The target is an endolysin, with the sequence: MAVNKTKKEALKYIGSLEGKGWDFDGYYGWQCYDLANMYWNFLTGESLKGSSAKNIHTDNVAGLKGKAEVIKNTPDFIAQPGDLVIFNGNYGQGYGHVGIVTNGNYDGKVMQFVSLDQNWYGGGLGKTEVAQKIVHNYDFPMHFIRPLYKKESTKKKTNKKKEVKKETATKKAVKKRKIMLVAGHGLTL

The starting binder has the sequence: MKKPKYLTKEQIIEYEKELKKLGYSEKYINIFLRLANMYLQEGEELTLKQLIEKFKEYLKEKQ

This is the structural model for those sequences.
Amino acid sequence: MAVNKTKKEALKYIGSLEGKGWDFDGYYGWQCYDLANMYWNFLTGESLKGSSAKNIHTDNVAGLKGKAEVIKNTPDFIAQPGDLVIFNGNYGQGYGHVGIVTNGNYDGKVMQFVSLDQNWYGGGLGKTEVAQKIVHNYDFPMHFIRPLYKKESTKKKTNKKKEVKKETATKKAVKKRKIMLVAGHGLTL
Amino acid sequence: MKKPKYLTKEQIIEYEKELKKLGYSEKYINIFLRLANMYLQEGEELTLKQLIEKFKEYLKEKQ
């Protein structure tokens, strides 16, 4: 069985999360897990279980079955937009970290990816750090959760006369120069 | 007794250039770089020769 959303719907939703702070469970401010749960709840109507981001893929085997594929980072793996990325216990003071991949090959060599993250810089509890795109290195070990997207409808599609990818245009202008401009409050532009 | 010369980032960069000269595609060169990075991050002590052997074995298994 698939998640309740197509890939197109998932990517649109991810774009809507950027620039805002998200507190899915109402506690501890804007944590990385809250952002991941906004996305997973949108996809499935359910929530991810567990207390540590590093364990999401092992804590949720039953909830992920038929809805997503857990993929270990291997030399030939390339993350895809819409994947959840699970960082190991060397991150997040032993708790790990989770983000939503937006670009699996930032540097052209599959050594870096971009994800939408919350609390990467530590501003989550104080509600000073909005969800924002961050360039990361692929690391080992690292795991990804790839949703099994619902198939696109083949019945009557409205003419998409818009959906100009403004991010795509600015992507050409923002190539690698803005990675470290976040100075504790985040750029929301 | 001679100590093995363990892998360095400089050796990886130099062998990347050799792979380009040998006609490997960007895809396979990127696999080599990712494999090298994996072993460096795991702290495994290996030589460049051993890394090249692992890379060639990885490619065979993917066929």
């Amino acid at each position: 069985m698939a998640v309740n959303k197509t890939k197109k719907e998932a990517l649109k939703y991810i774009g809507s999360l950027e620039g805002k702070g998200w507190d899915f469970d109402g506690y501890y401010g804007w944590q990385c897990y809250d952002l991941a749960n906004m996305y997973w709840n949108f996809l499935t109507g359910e929530s991810l279980k567990g207390s540590s981001a590093k364990n999401i893929h092992t804590d949720n085997v039953a909830g992920l079955k038929g809805k997503a594929e857990v993929i270990k980072n291997t030399p030939d793996f390339i993350a895809q937009p819409g994947d959840l990325v699970i960082f190991n216990g060397n991150y997040g003071q032993g708790y790990g970290h989770v983000g939503i991949v937006t670009n699996g090959n930032y540097d052209g060599k599959v050594m870096q990816f971009v994800s939408l993250d919350q609390n990467w810089y530590g501003g989550g509890l104080g509600k000073t750090e909005v969800a924002q795109k961050i360039v990361h290195n692929y690391d080992f070990p690292m795991h990804f959760i790839r949703p099994l997207y619902k198939k696109e409808s083949t019945k009557k599609k409205t003419n998409k006369k818009k959906e100009v990818k403004k991010e795509t245009a600015t992507k050409k202008a923002v190539k690698k120069r803005k990675i470290m401009l976040v100075a504790g409050h985040g750029l929301t532009l | 007794m001679k100590k093995p010369k363990y892998l360095t980032k400089e050796q990886i960069i130099e062998y990347e250039k050799e792979l380009k000269k040998l006609g490997y595609s960007e895809k396979y060169i990127n696999i080599f770089l990712r494999l090298a990075n994996m072993y460096l991050q795991e702290g495994e002590e290996l030589t460049l020769k051993q890394l090249i052997e692992k890379f060639k074995e990885y490619l065979k298994e993917k066929q």

All structures here are computed rather than measured, as is every judgment that a substitution strengthens, weakens or preserves binding.

Relative to the starting binder, which is the first working design, a design with R34M and Y58R is predicted to bind far worse. Binder R34, on helix 2, hydrogen-bonds to target N73 and the backbone of T74, F77 and V110, while lying against P75, V110, M111 and Y138. Binder Y58, on helix 3, rests on target P75 and D76 and hydrogen-bonds to the latter. The variant cannot be placed reliably on the target. Methionine lacks arginine's hydrogen-bond donors, a plausible cause, although the two substitutions are not separated. Neither is kept.

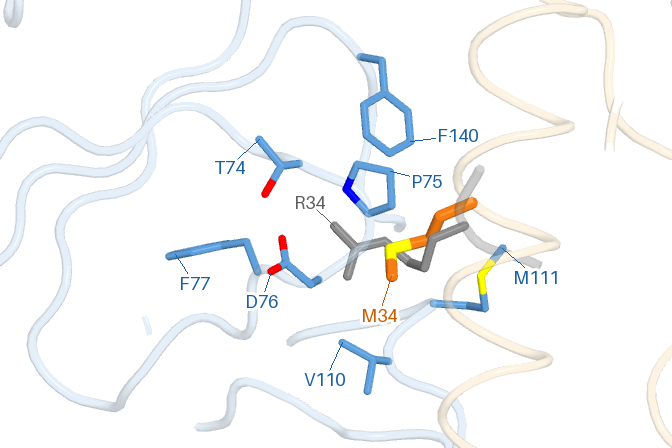
R34M, overlaid on the earlier pose, with the old side chain gray, the new one orange, and target residues including T74, F77 and V110 blue. Throughout, dashed lines are the polar contacts of just the one model drawn; the discussion ignores those that don't recur across predictions.

Applied to the starting binder, E16R, L35V and Q41L are together predicted to be detrimental to binding. Binder E16, on helix 1, forms a salt bridge with target K109. On helix 2, L35 touches target P75, and Q41 hydrogen-bonds to target D139 and the backbone of F140. No dependable model of the new complex emerges, but charge reversal, a shorter side chain and the loss of an amide could each contribute. The set is dropped.

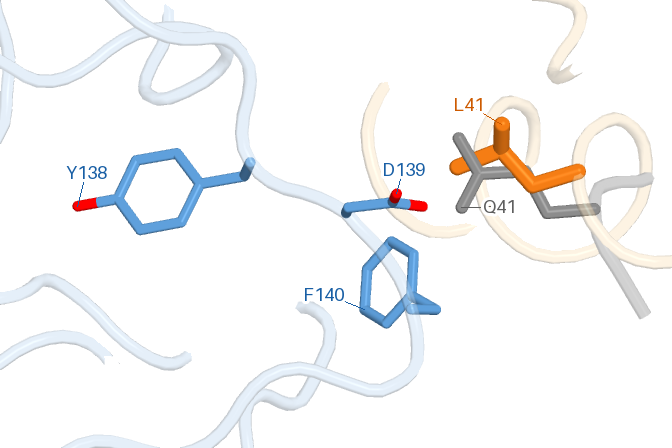
Q41L beside target Y138, D139 and F140.

Essentially no effect on affinity is expected from P4I. This position lies in a loop near the binder's N-terminus, where neither proline nor isoleucine makes a lasting contact with the target. Proline stays.

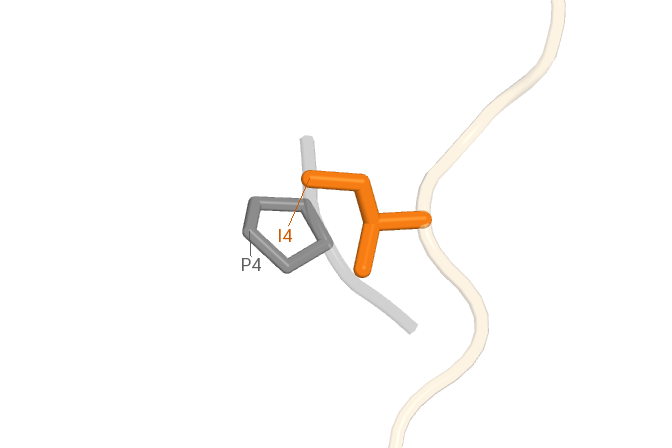
P4I, with no target residue near enough to draw.

Combining E16Q, R34F and L35F greatly weakens predicted affinity, and the binding geometry becomes uncertain. Glutamine lacks the charge that pairs with target K109, and phenylalanine at binder position 34 cannot donate hydrogen bonds to the target backbone. The ring at 35 may also crowd target P75. The working design is unchanged.

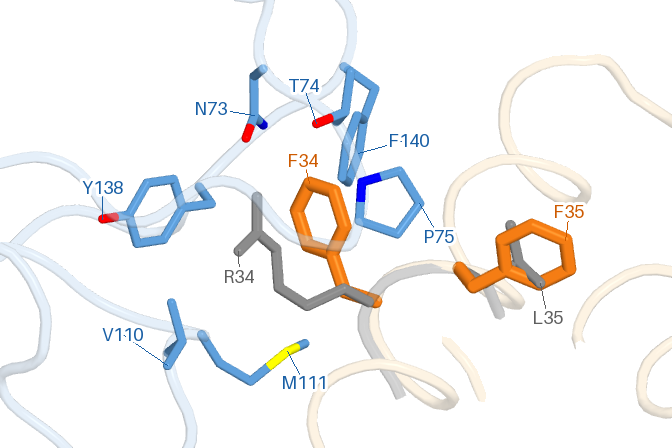
R34F and L35F, overlaid on the earlier pose, near target N73, P75, M111 and Y138.

With R34L, M38L and Q41F, modelled affinity sinks far below that of the working design. Binder M38 ordinarily lies against target F140, and a branched leucine may fit there differently. The other two substitutions replace hydrogen-bonding groups with hydrocarbon. With no trustworthy pose, it is only an inference that nonpolar contact fails to make up for those bonds. None is retained.

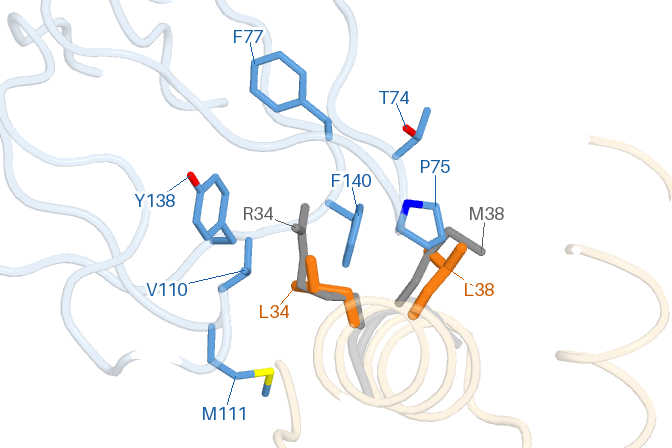
R34L and M38L near target P75, V110, M111 and F140.

Compared with the working design, the variant with L35W, M38S and Y58Q is expected to bind more weakly. Binder R34 is intact, yet the model finds no convincing placement. Serine may be too short to reach target F140, tryptophan may be too bulky beside P75, and glutamine gives up the ring that covers P75 and D76. These substitutions are set aside.

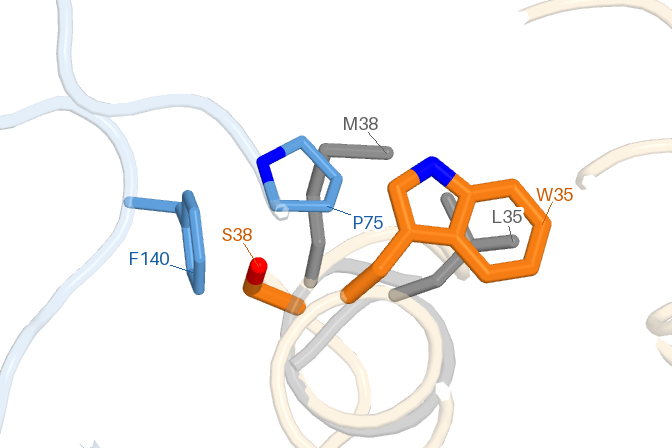
M38S and L35W, overlaid on the earlier pose, with target P75 and F140.

In this binder, E26K is predicted to be highly beneficial for binding. The glutamate, on helix 2, has no persistent target partner, whereas lysine hydrogen-bonds to the backbone of target G108. Its long side chain ends in a donor suited to a backbone carbonyl, which may explain the gain. Elsewhere, binder P4, Y6 and L33 come to rest on target D139, N137 and M111, respectively, while binder R34 loses its packing against target V110 and binder N37 draws back from target M111. E26K enters the working design.

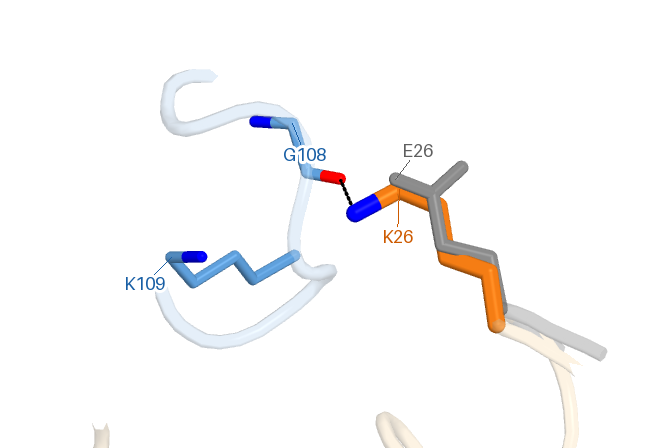
E26K beside target G108 and K109.

The expected effect of adding K21R is strongly detrimental. Neither residue at this helix 1 position steadily touches the target. The new contacts of binder P4, Y6 and L33 disappear, and R34 and N37 resume their earlier packing. Local contacts do not explain why so conservative a change does this. Lysine is retained.

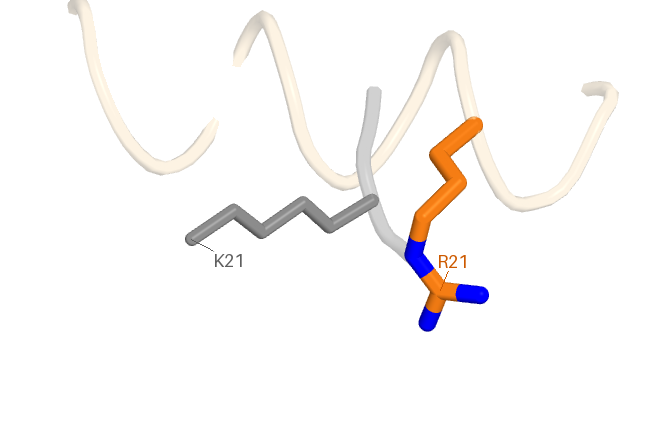
K21R, with no target residue within drawing range.

Together, R34F and L35W sharply reduce computed affinity. They put large aromatic groups at adjacent binder positions that both face target P75, and they remove the arginine's hydrogen-bond donors. No reliable pose results, as with every earlier design that replaces R34. The pair is discarded.

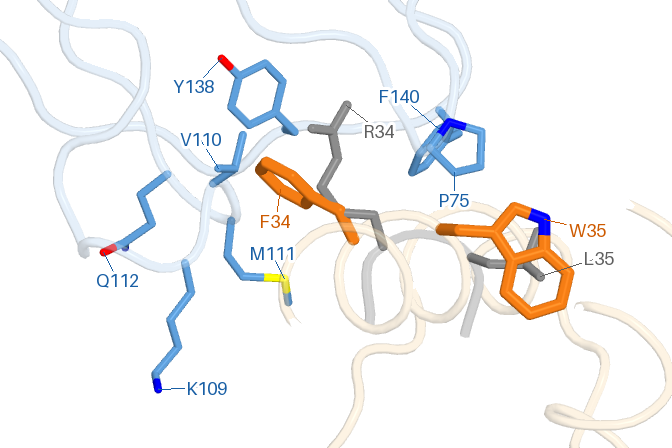
R34F and L35W, overlaid on the earlier pose, near target P75, V110, M111 and Y138.

When P4I is made alongside the retained K26, predicted affinity stays about level with that of the working design. Binder P4 now touches target D139, and isoleucine meets target Y91 instead. One small contact seems to be traded for another of similar worth, and the substitution is not adopted.

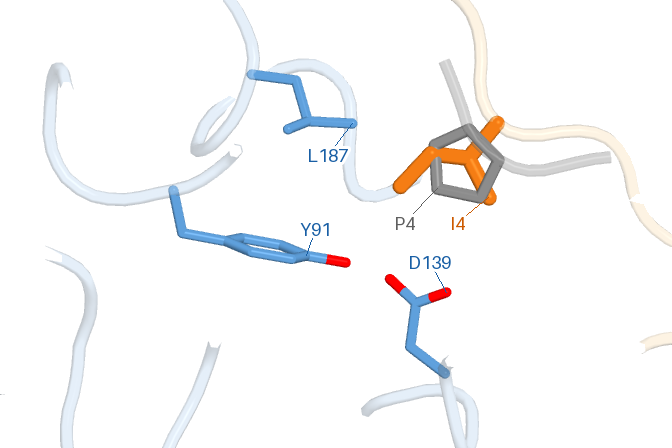
P4I among target Y91, D139 and L187.

Relative to the working design, a variant with K26L, N30R and L33E is predicted to bind far worse. Leucine forfeits the hydrogen bond to target G108. Arginine still lies against target K109, as the asparagine does, but brings like charges together. Glutamate at binder position 33 only grazes target M111, a nonpolar partner better matched by leucine. The salt bridge from binder E16 to target K109 is among the other losses. Any of these could matter, and all three substitutions are rejected.

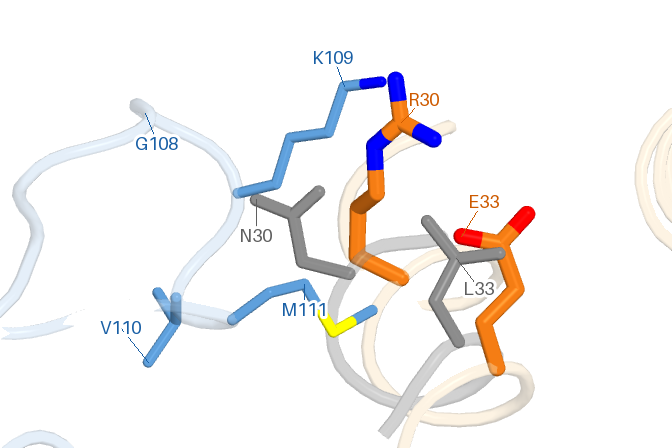
N30R and L33E beside target G108, K109, V110 and M111.

Applied to the working design, N37I is predicted to impair binding. On helix 2, the asparagine only brushes target M111, whereas isoleucine settles against both M111 and F140. Binder R34 gains contacts too, so the contacts do not account for the decline. A fuller interface need not be a better one, and isoleucine is not kept.

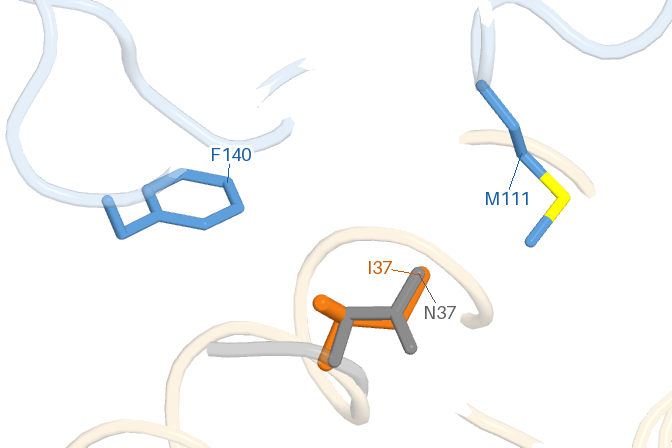
N37I with target M111 and F140.

The expected effect of Y15H with N37D is beneficial. Binder position 15, on helix 1, has no stable target contact before or after, while aspartate at 37 makes fuller contact with target M111 than asparagine does. In the binder's loop, P4 leaves target D139, and K5 forms a salt bridge with that residue, hydrogen-bonds to target Y91 and touches target L187. These interactions may underlie the gain, which cannot be assigned to either substitution alone. Both are carried forward.

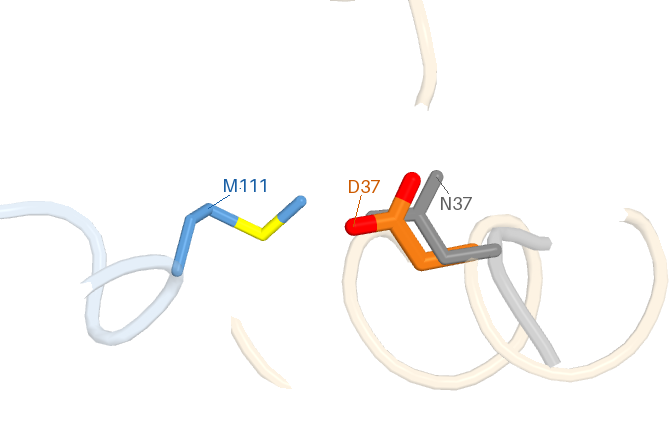
N37D beside target M111.

Introducing P4I, I13A and L35Q improves predicted affinity. Binder position 4, out of steady contact as proline, now meets the ring of target Y91. Position 13, on helix 1, remains clear of the target, and glutamine at 35 preserves leucine's contact with target P75. Binder Y6 gains a hydrogen bond to target D139 as binder K5 gives up its interactions. The loop may be better seated, but P4I alone was neutral in earlier backgrounds and cannot simply take the credit. All three join the working design.

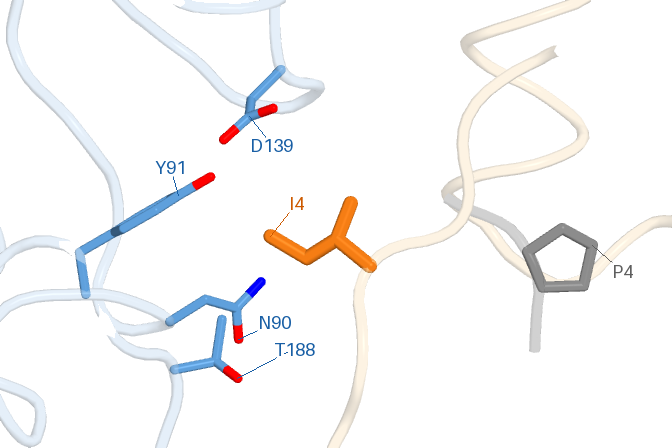
P4I, with the old binder overlaid on the new pose, near target N90, Y91, D139 and T188.

The computed affinity of the design with L19M, A36S and L59I remains about that of the working design. These positions, one on each helix, make no sustained target contact in either form. Binder N30 and Y58 pick up packing against target V110 and D76, respectively, without evident benefit. The substitutions are left out.

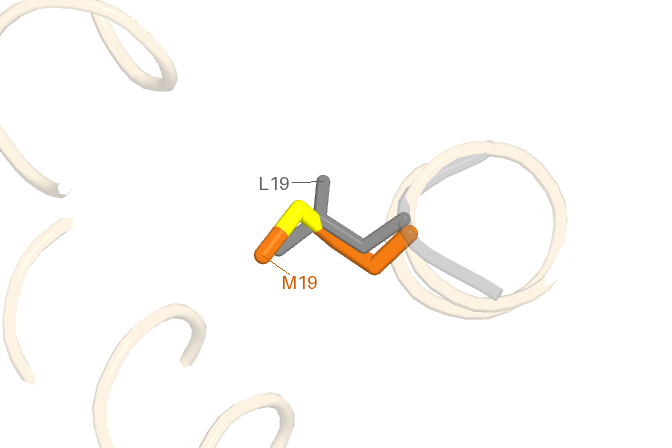
L19M, with no target residue close enough to show.

Against the working design, the variant with Q50E and E61A is predicted to bind less well. Both positions lie on helix 3 and have no regular target partner before or after. Binder E16 loses its packing against target K109, but the contacts offer no clear link to either substitution. Neither is kept.

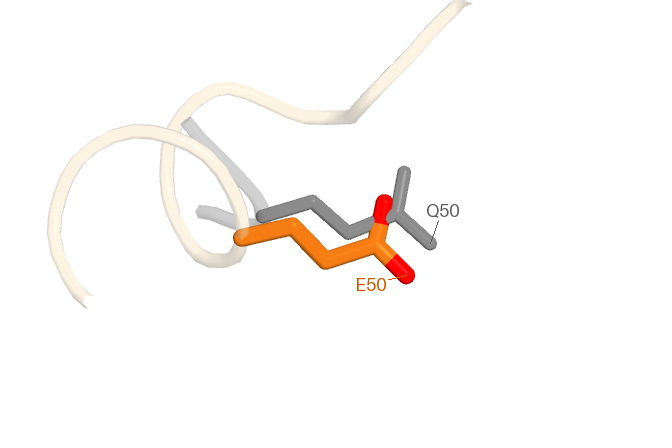
Q50E, with no target residue near enough to appear.

The best design overall carries P4I, I13A, Y15H, E26K, L35Q and N37D. Its interface is modelled with confidence, and it is predicted to bind far better than the starting binder. Its sequence is: MKKIKYLTKEQIAEHEKELKKLGYSKKYINIFLRQADMYLQEGEELTLKQLIEKFKEYLKEKQ

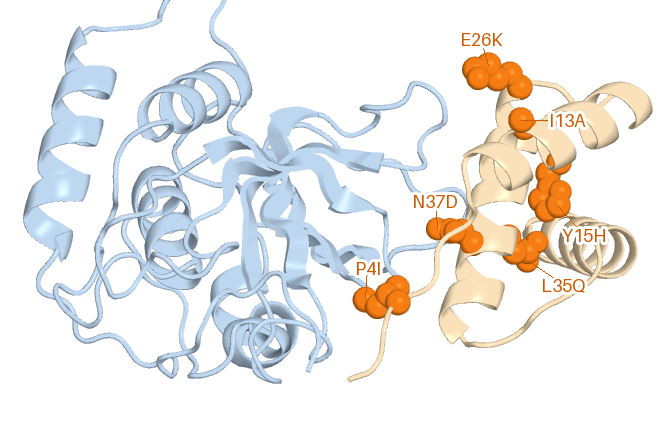
The whole final complex, with the target pale blue, the binder pale orange and the side chains that differ from the start as orange spheres.

For this target, the predictions favor a binder whose helix 2 offers hydrogen bonds to the backbone of target loops. Arginine at binder position 34 reaches target T74, F77 and V110, glutamine at 41 reaches target Y138 and F140, and lysine at 26, the only single substitution to give a predicted gain, reaches target G108. Around these, the favored binder has nonpolar side chains of moderate size: I31 against target P75, L33 against target M111 and M38 against target F140. Binder position 35 accommodates leucine or glutamine, and designs with asparagine or aspartate at 37 fare better than the one with isoleucine.

At the edges, the models pair binder E16 with target K109, and binder Y58 and K62 with target D76, while the binder's I4 and Y6 between them engage target Y91, N137 and D139. The predictions disfavor sets of substitutions that exchange hydrogen-bond donors for hydrophobic groups, put arginine at binder position 16 or 30 near target K109, or place an aromatic ring at binder position 35, although none of these effects is isolated. They also argue against treating positions outside the interface as free to change, since even K21R carries a large predicted cost.